A tryptophan on a beta strand, with an arginine on either side, is the most distinctive residue of this site. The target is the C-terminal domain of a Streptomyces protein annotated as containing an alpha-L-rhamnosidase C-terminal domain, and the design is a 92-residue minibinder. All structures and outcomes here are computed, so even the plausible effects remain unmeasured predictions.

Target sequence: MPAGTMSVRWRRGAGHDSFVLTVRAPEGTSGRVAVPLLRGDRTIAVDGRIAWRNGRPSGDAGRGAHRVGDAVVFEGVSGTRTFAWAG

Starting binder: DDDDVLRIVITFDLPDISYSSDDTQTRTLSIVGPSGSTVTVTVTLPKTTDSDGDTYPVITFIIEDPLDDDDVEGDVSVTLPTDDDDFDLSDQ

A model of the two together, with the target as the first chain:
Amino acid sequence: MPAGTMSVRWRRGAGHDSFVLTVRAPEGTSGRVAVPLLRGDRTIAVDGRIAWRNGRPSGDAGRGAHRVGDAVVFEGVSGTRTFAWAG
Amino acid sequence: DDDDVLRIVITFDLPDISYSSDDTQTRTLSIVGPSGSTVTVTVTLPKTTDSDGDTYPVITFIIEDPLDDDDVEGDVSVTLPTDDDDFDLSDQ
């Protein structure tokens, strides 16, 4: 098992229309990621697969995702995972 | 409201990490953009207790982005603590 390093990398475009977030976590850990919404709703991809669309989870990638306020929370996140606005 | 700050929250349970400190540890980094706006990264390492009474650390990242007209990029890492060591937060 790799020793305990976590990393978080993100980018947000100047036009407020692009956002990418990558989380890396050690094996044996799991967590939750709240991906922000700026326009009230938008499409979110997880590792290139649509996971949230039209205000609800989409596909296997979106299983368990739910909105809290102005964010969509993805549960059971482990390993390396990339979240992006896909609109 | 949404115009004020873009907020990213990341929370991970760390049940296999040995960490003996009783106190919540907190670290803050600031990333200053070309316009002078500041992106703040706050990382805390509190503990939680599960229903069996077992206590383990939880790490939370809160990233607060002021949503100015600049591109924003950040890359931070945490070396998770062992035993009595404090954790380290670094900007890549």

Mutations always refer to the binder, and three-letter names to the target unless marked as the binder's. The binder's first strand pairs with the target backbone from Ser30 to Ala34, and its fifth from Met6 to Arg12. Between them, hydrophobic side chains meet Trp10 and its neighbors, while an acidic binder loop lies beside Arg12.

The first trial makes the change D2E+I8V+D75E+V76I. The binder's Ile8 touches Trp10, Phe19, Leu21 and Pro36, its Val76 touches Trp10, and its Asp75 rests against Arg9. The predicted outcome for binding is no change. Positions 8 and 76 both lose Trp10 but keep their other partners, which apparently suffices. The starting design remains the running best.

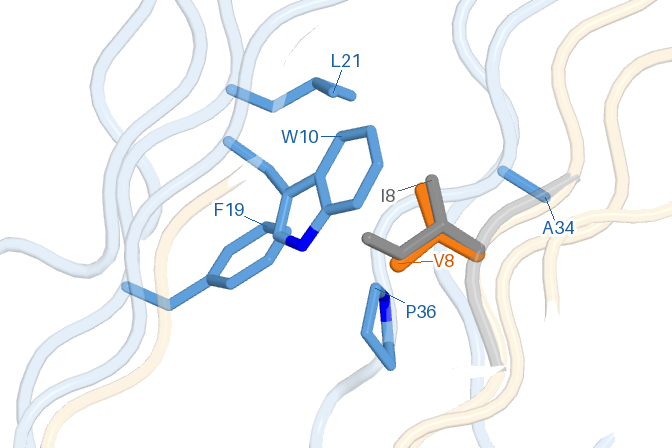
I8V near Trp10, Phe19, Leu21 and Pro36, with the old side chain gray, the new one orange and target residues blue. These views use one predicted model apiece and draw its polar contacts as dashes; the discussion ignores those that don't recur across predictions.

In D2N+F61L+L67Y+D68K, the binder's Phe61 starts against Met6 and Val8, its Leu67 against Arg12, His16 and Leu38, and its Asp68 in a salt bridge with Arg12. Predicted binding resembles that of the running best. The leucine keeps Val8, the tyrosine hydrogen-bonds to His16, and the lysine meets Gly15 and His16. The charge at 68 seems dispensable, perhaps because the binder's Asp65 also pairs with Arg12.

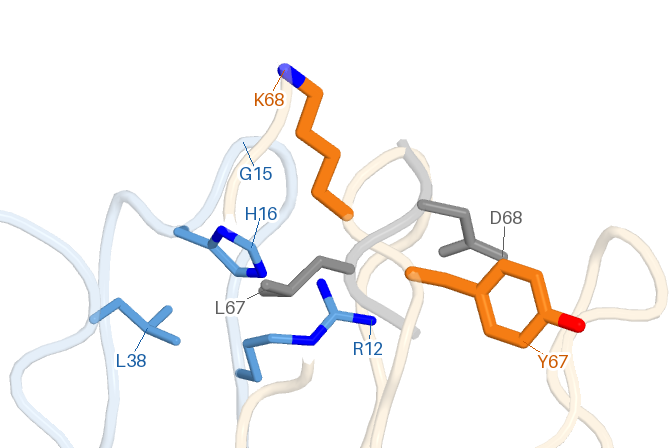
D68K and L67Y beside Arg12, Gly15, His16 and Leu38.

L6K+R7K+F12Q+L67V replaces the binder's Leu6, nestled among Phe19, Pro36 and Trp85, and its Phe12, surrounded by Met6, Val23, Ala25 and Thr29. The computed affinity holds steady. The lysine at 6 only grazes Leu38, but the glutamine hydrogen-bonds to Thr29 and the backbones of Ser30 and Val77. Polar bonds may be compensating for lost hydrophobic contact.

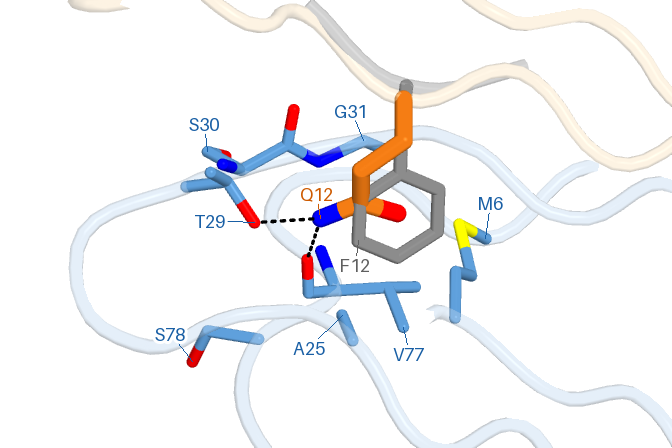
F12Q among Met6, Ala25, Thr29, Ser30 and Val77.

P15V+D65H+L67Q+V78R alters the binder's Asp65 and Leu67, both against Arg12, and its Val78, backbone-paired with Met6. The combination appears unfavorable to predicted binding. The arginine keeps the pairing and the histidine still touches Arg12, but the salt bridges from 65 and 68 both disappear. Leaving Arg12 without these counter-charges is a plausible cause, though no mutation is isolated.

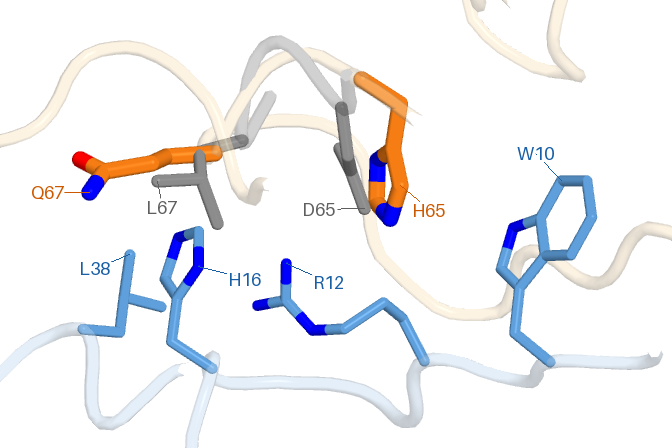
L67Q and D65H near Trp10, Arg12, His16 and Leu38.

The next change is R7W+P15S+D70L+V76W. The binder's Asp70 has a backbone hydrogen bond with Arg12, its Val76 sits against Trp10, and positions 7 and 15 only brush the target. The predicted outcome is a large decline. The complex cannot be modelled reliably, so there are no new contacts to read. Position 76 accepted isoleucine and a tryptophan might crowd Trp10, but that is conjecture.

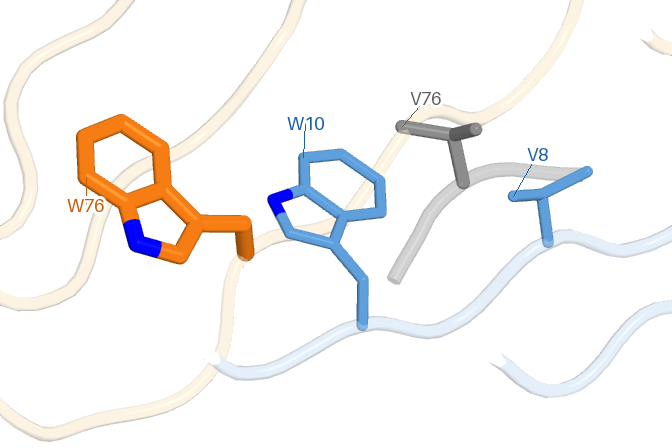
V76W near Val8 and Trp10, with the variant laid onto the earlier design's pose.

D65E+T79Q lengthens the acid paired with Arg12 and replaces a threonine that skims Gly4 and Thr5. Modelled binding is comparable to that of the running best. The glutamate keeps the salt bridge and hydrogen-bonds to Trp10, while the glutamine bonds to Thr5 and the Gly4 backbone. Either acid seems to serve at 65, and the extra hydrogen bonds bring no evident gain.

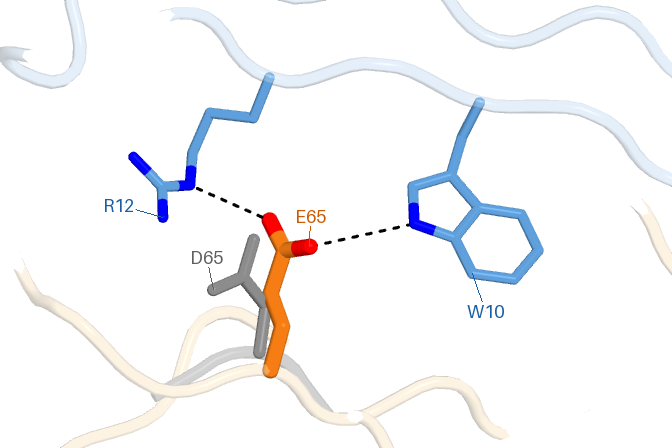
D65E with Trp10 and Arg12.

D2S+L67I+E73F+S77A revisits the binder's Leu67, beside Arg12 and Leu38, and changes its Glu73, salt-bridged to Arg9, and Ser77, against Ser7. The predicted affinity stays level. The isoleucine retains Arg12 and Leu38, the alanine retains Ser7, and the phenylalanine lies against Arg9. Ring contact with that arginine may substitute for the ion pair.

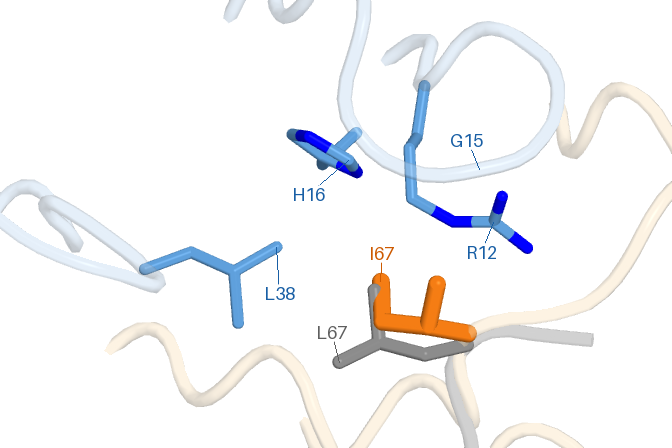
L67I among Arg12, Gly15, His16 and Leu38.

V41N+D69W replaces a third-strand valine touching Trp10 and a loop aspartate that grazes Ala14. In the running best, this pair seems to weaken predicted binding. The asparagine makes no lasting target contact, and although position 69 gains a backbone hydrogen bond with Arg12, the salt bridge from 68 is lost. That bridge was expendable earlier, so a polar amide in the hydrophobic surroundings of Trp10 is the likelier culprit.

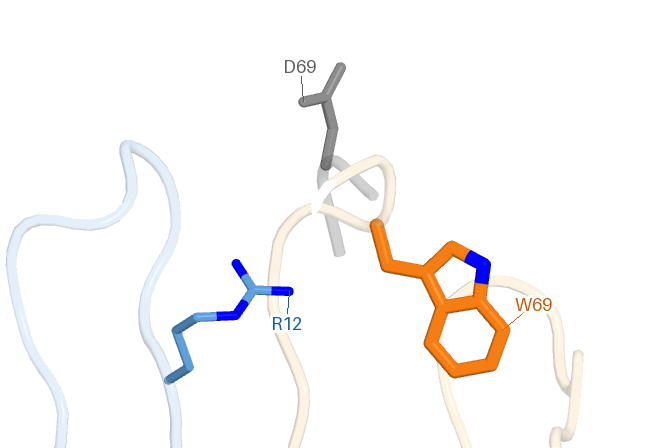
D69W near Arg12, with the old binder laid onto the new pose.

Next comes I63W+D65F, on the fourth strand, where the isoleucine touches Trp10 and the aspartate pairs with Arg12. The computed outcome is a decline. Both rings reach Trp10, and the new tryptophan also meets Val8, but the salt bridge from 65 is gone and the binder's Ile8 loses Trp10. Crowding, the missing charge, or both could be responsible.

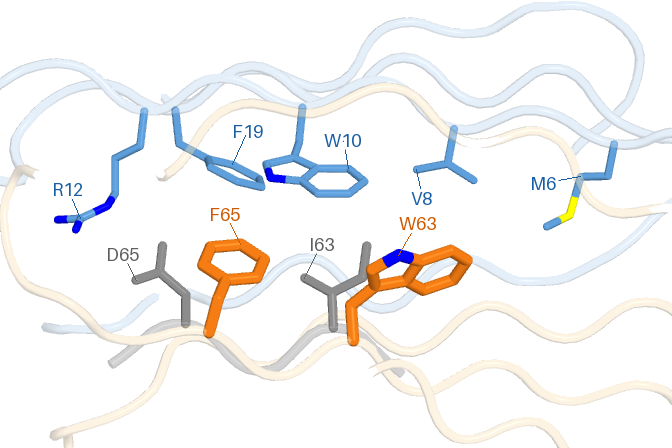
I63W and D65F amid Met6, Val8, Trp10, Arg12 and Phe19.

I63L+V72W changes the same isoleucine against Trp10 and a valine that touches and backbone-pairs with Arg12. Predicted binding matches that of the running best. Both new residues keep those contacts. Leucine presumably fits because it preserves the volume at 63, while position 72 seems to have room to spare.

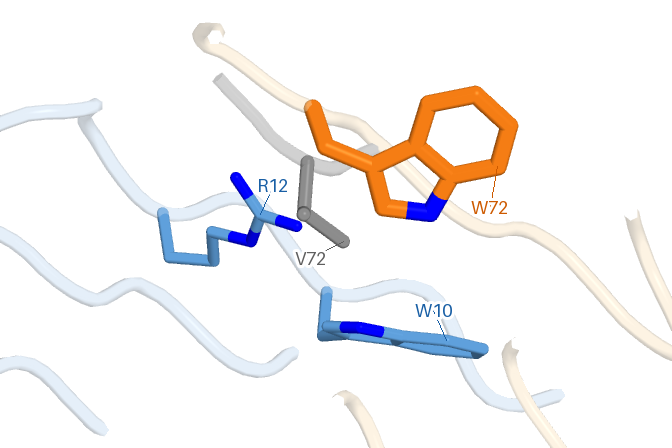
V72W beside Trp10 and Arg12.

L6Q+I8F returns to the two first-strand residues that share Phe19 and Pro36. The modelled affinity is essentially unchanged. The glutamine touches Pro36 and Leu38, and the phenylalanine keeps Trp10, Phe19 and Pro36 while trading Leu21 for Ala34. This hydrophobic patch appears forgiving about side-chain size.

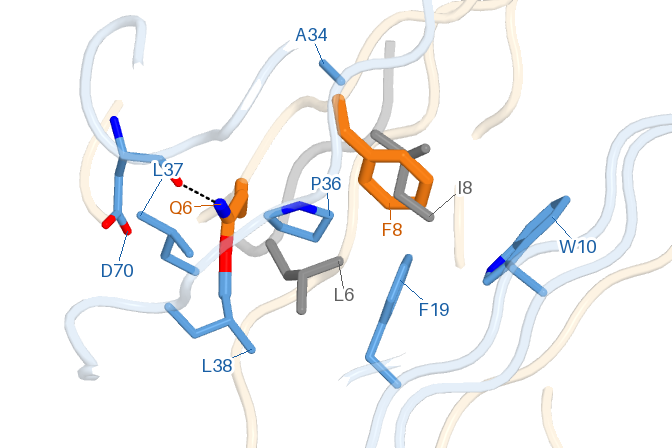
I8F and L6Q near Trp10, Phe19, Ala34, Pro36 and Leu38.

V9I+G74F changes two residues that meet the target through backbone hydrogen bonds, to Ala34 and Trp10 respectively. The pair appears favorable to predicted binding and becomes the running best. Both pairings persist, and the phenylalanine now lies against Trp10, which also gains the binder's Val39 and Asp65 as partners while losing its Ile31 and Val41. The ring probably covers indole surface that glycine left open, and it suits a strand better, though V9I may contribute.

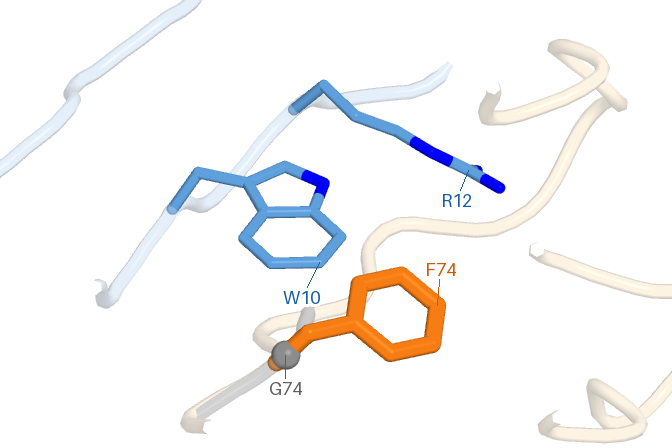
G74F with Trp10 and Arg12.

That design now receives R7N+L80V. The binder's Arg7 skims Ala34 and Pro36, and its Leu80 touches Gly4 and Pro26. The expected effect on binding is negligible. The asparagine stays peripheral, and the valine loses the packing but keeps a backbone hydrogen bond to Gly4, which may be what counts at this edge.

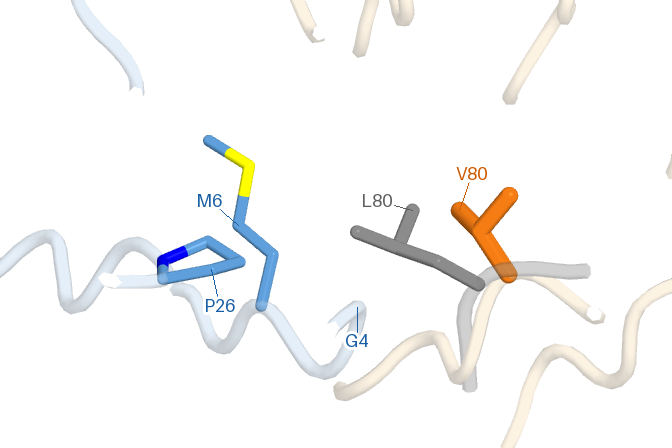
L80V near Gly4, Met6 and Pro26.

In I17Y+P46S+F61L+D75T, positions 17 and 46 start without stable target contacts, the binder's Phe61 touches Met6 and Val8, and its Asp75 is salt-bridged to Arg9. Predicted binding surpasses that of the running best, and all four mutations are carried forward. The tyrosine brushes the target's N-terminus, Pro26 and Thr29, the serine stays clear, and contacts at 61 and 75 become fainter. These contacts do not explain the gain.

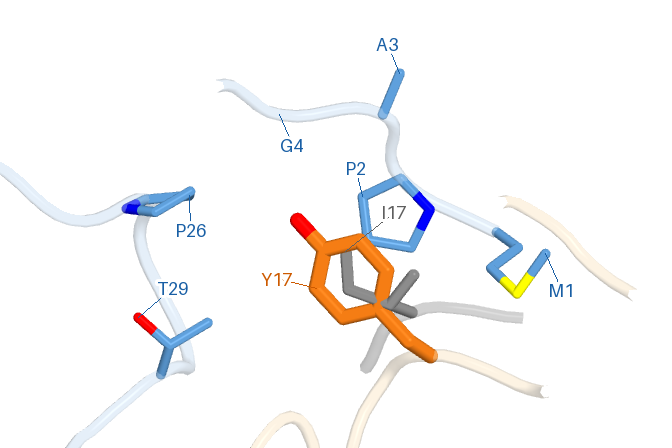
I17Y near Met1, Pro2, Ala3, Gly4, Pro26 and Thr29.

D4E+I63Y alters the isoleucine against Trp10 and a loop aspartate that now engages His16, Leu38 and Arg39. The computed affinity declines. The glutamate keeps only the Arg39 salt bridge, and the tyrosine touches Trp10 while the binder's Val39 loses it. Both aromatic substitutions at 63 accompany declines whereas leucine does not, suggesting limited room, although the lost contacts at 4 could also matter.

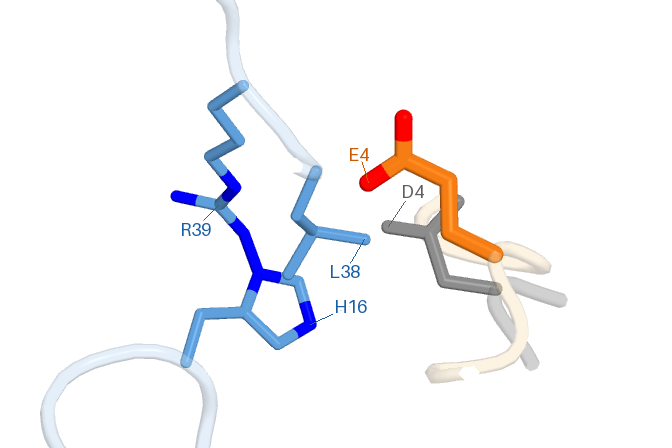
D4E with His16, Leu38 and Arg39.

I8M+F12N+L14F+F74L replaces the binder's Ile8 and Phe74, both against Trp10, its Phe12, beside Met6 and Val23, and its Leu14, on Thr29. The set seems inconsequential for predicted binding. The methionine and leucine preserve the old contacts, the asparagine hydrogen-bonds to Thr29 and the Gly31 backbone, and the new phenylalanine spreads over Gly4, Met6, Pro26 and Thr29. Position 74 may simply need a sizeable hydrophobic group, aromatic or not.

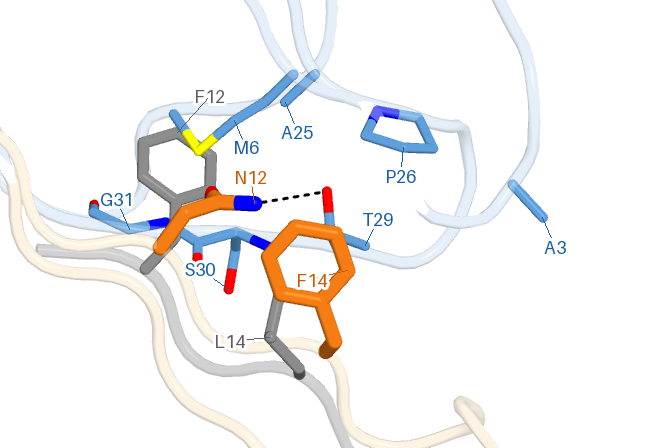
F12N and L14F among Met6, Ala25, Pro26, Thr29 and Gly31.

The best design overall carries V9I+I17Y+P46S+F61L+G74F+D75T. It has a confidently modelled interface and is predicted to bind better than the start.

Final binder: DDDDVLRIIITFDLPDYSYSSDDTQTRTLSIVGPSGSTVTVTVTLSKTTDSDGDTYPVITLIIEDPLDDDDVEFTVSVTLPTDDDDFDLSDQ

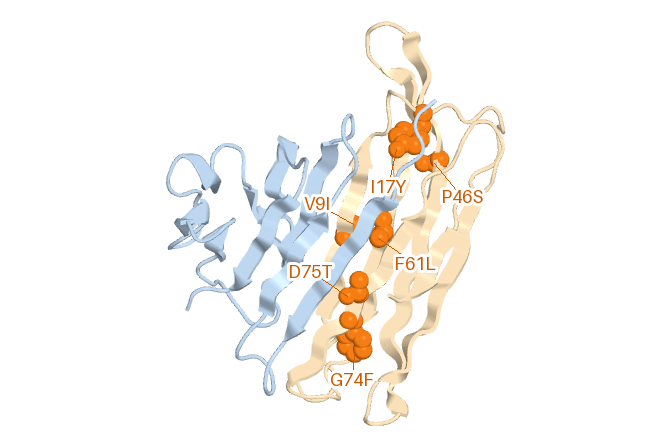
The final complex, with the target pale blue, the binder pale orange and side chains that differ from the start as orange spheres.

The predictions favor a binder that pairs backbone with both target strands, through positions 9, 11 and 13 on one side and 72, 74, 76 and 78 on the other. They favor hydrophobic cover for Trp10: phenylalanine or leucine at 74, medium aliphatic residues at 63 and 76, and a nonpolar residue of fairly free size at 8. Arg12 appears best served by an acid at 65, while position 12 accepts either phenylalanine or an amide that hydrogen-bonds to Thr29. Positions 6, 67 and 72 look permissive, and individual salt bridges to Arg9 seem optional. With the caution that none was tested alone, the changes to avoid are aromatics at 63, tryptophan at 76, asparagine at 41 and loss of the acid at 65.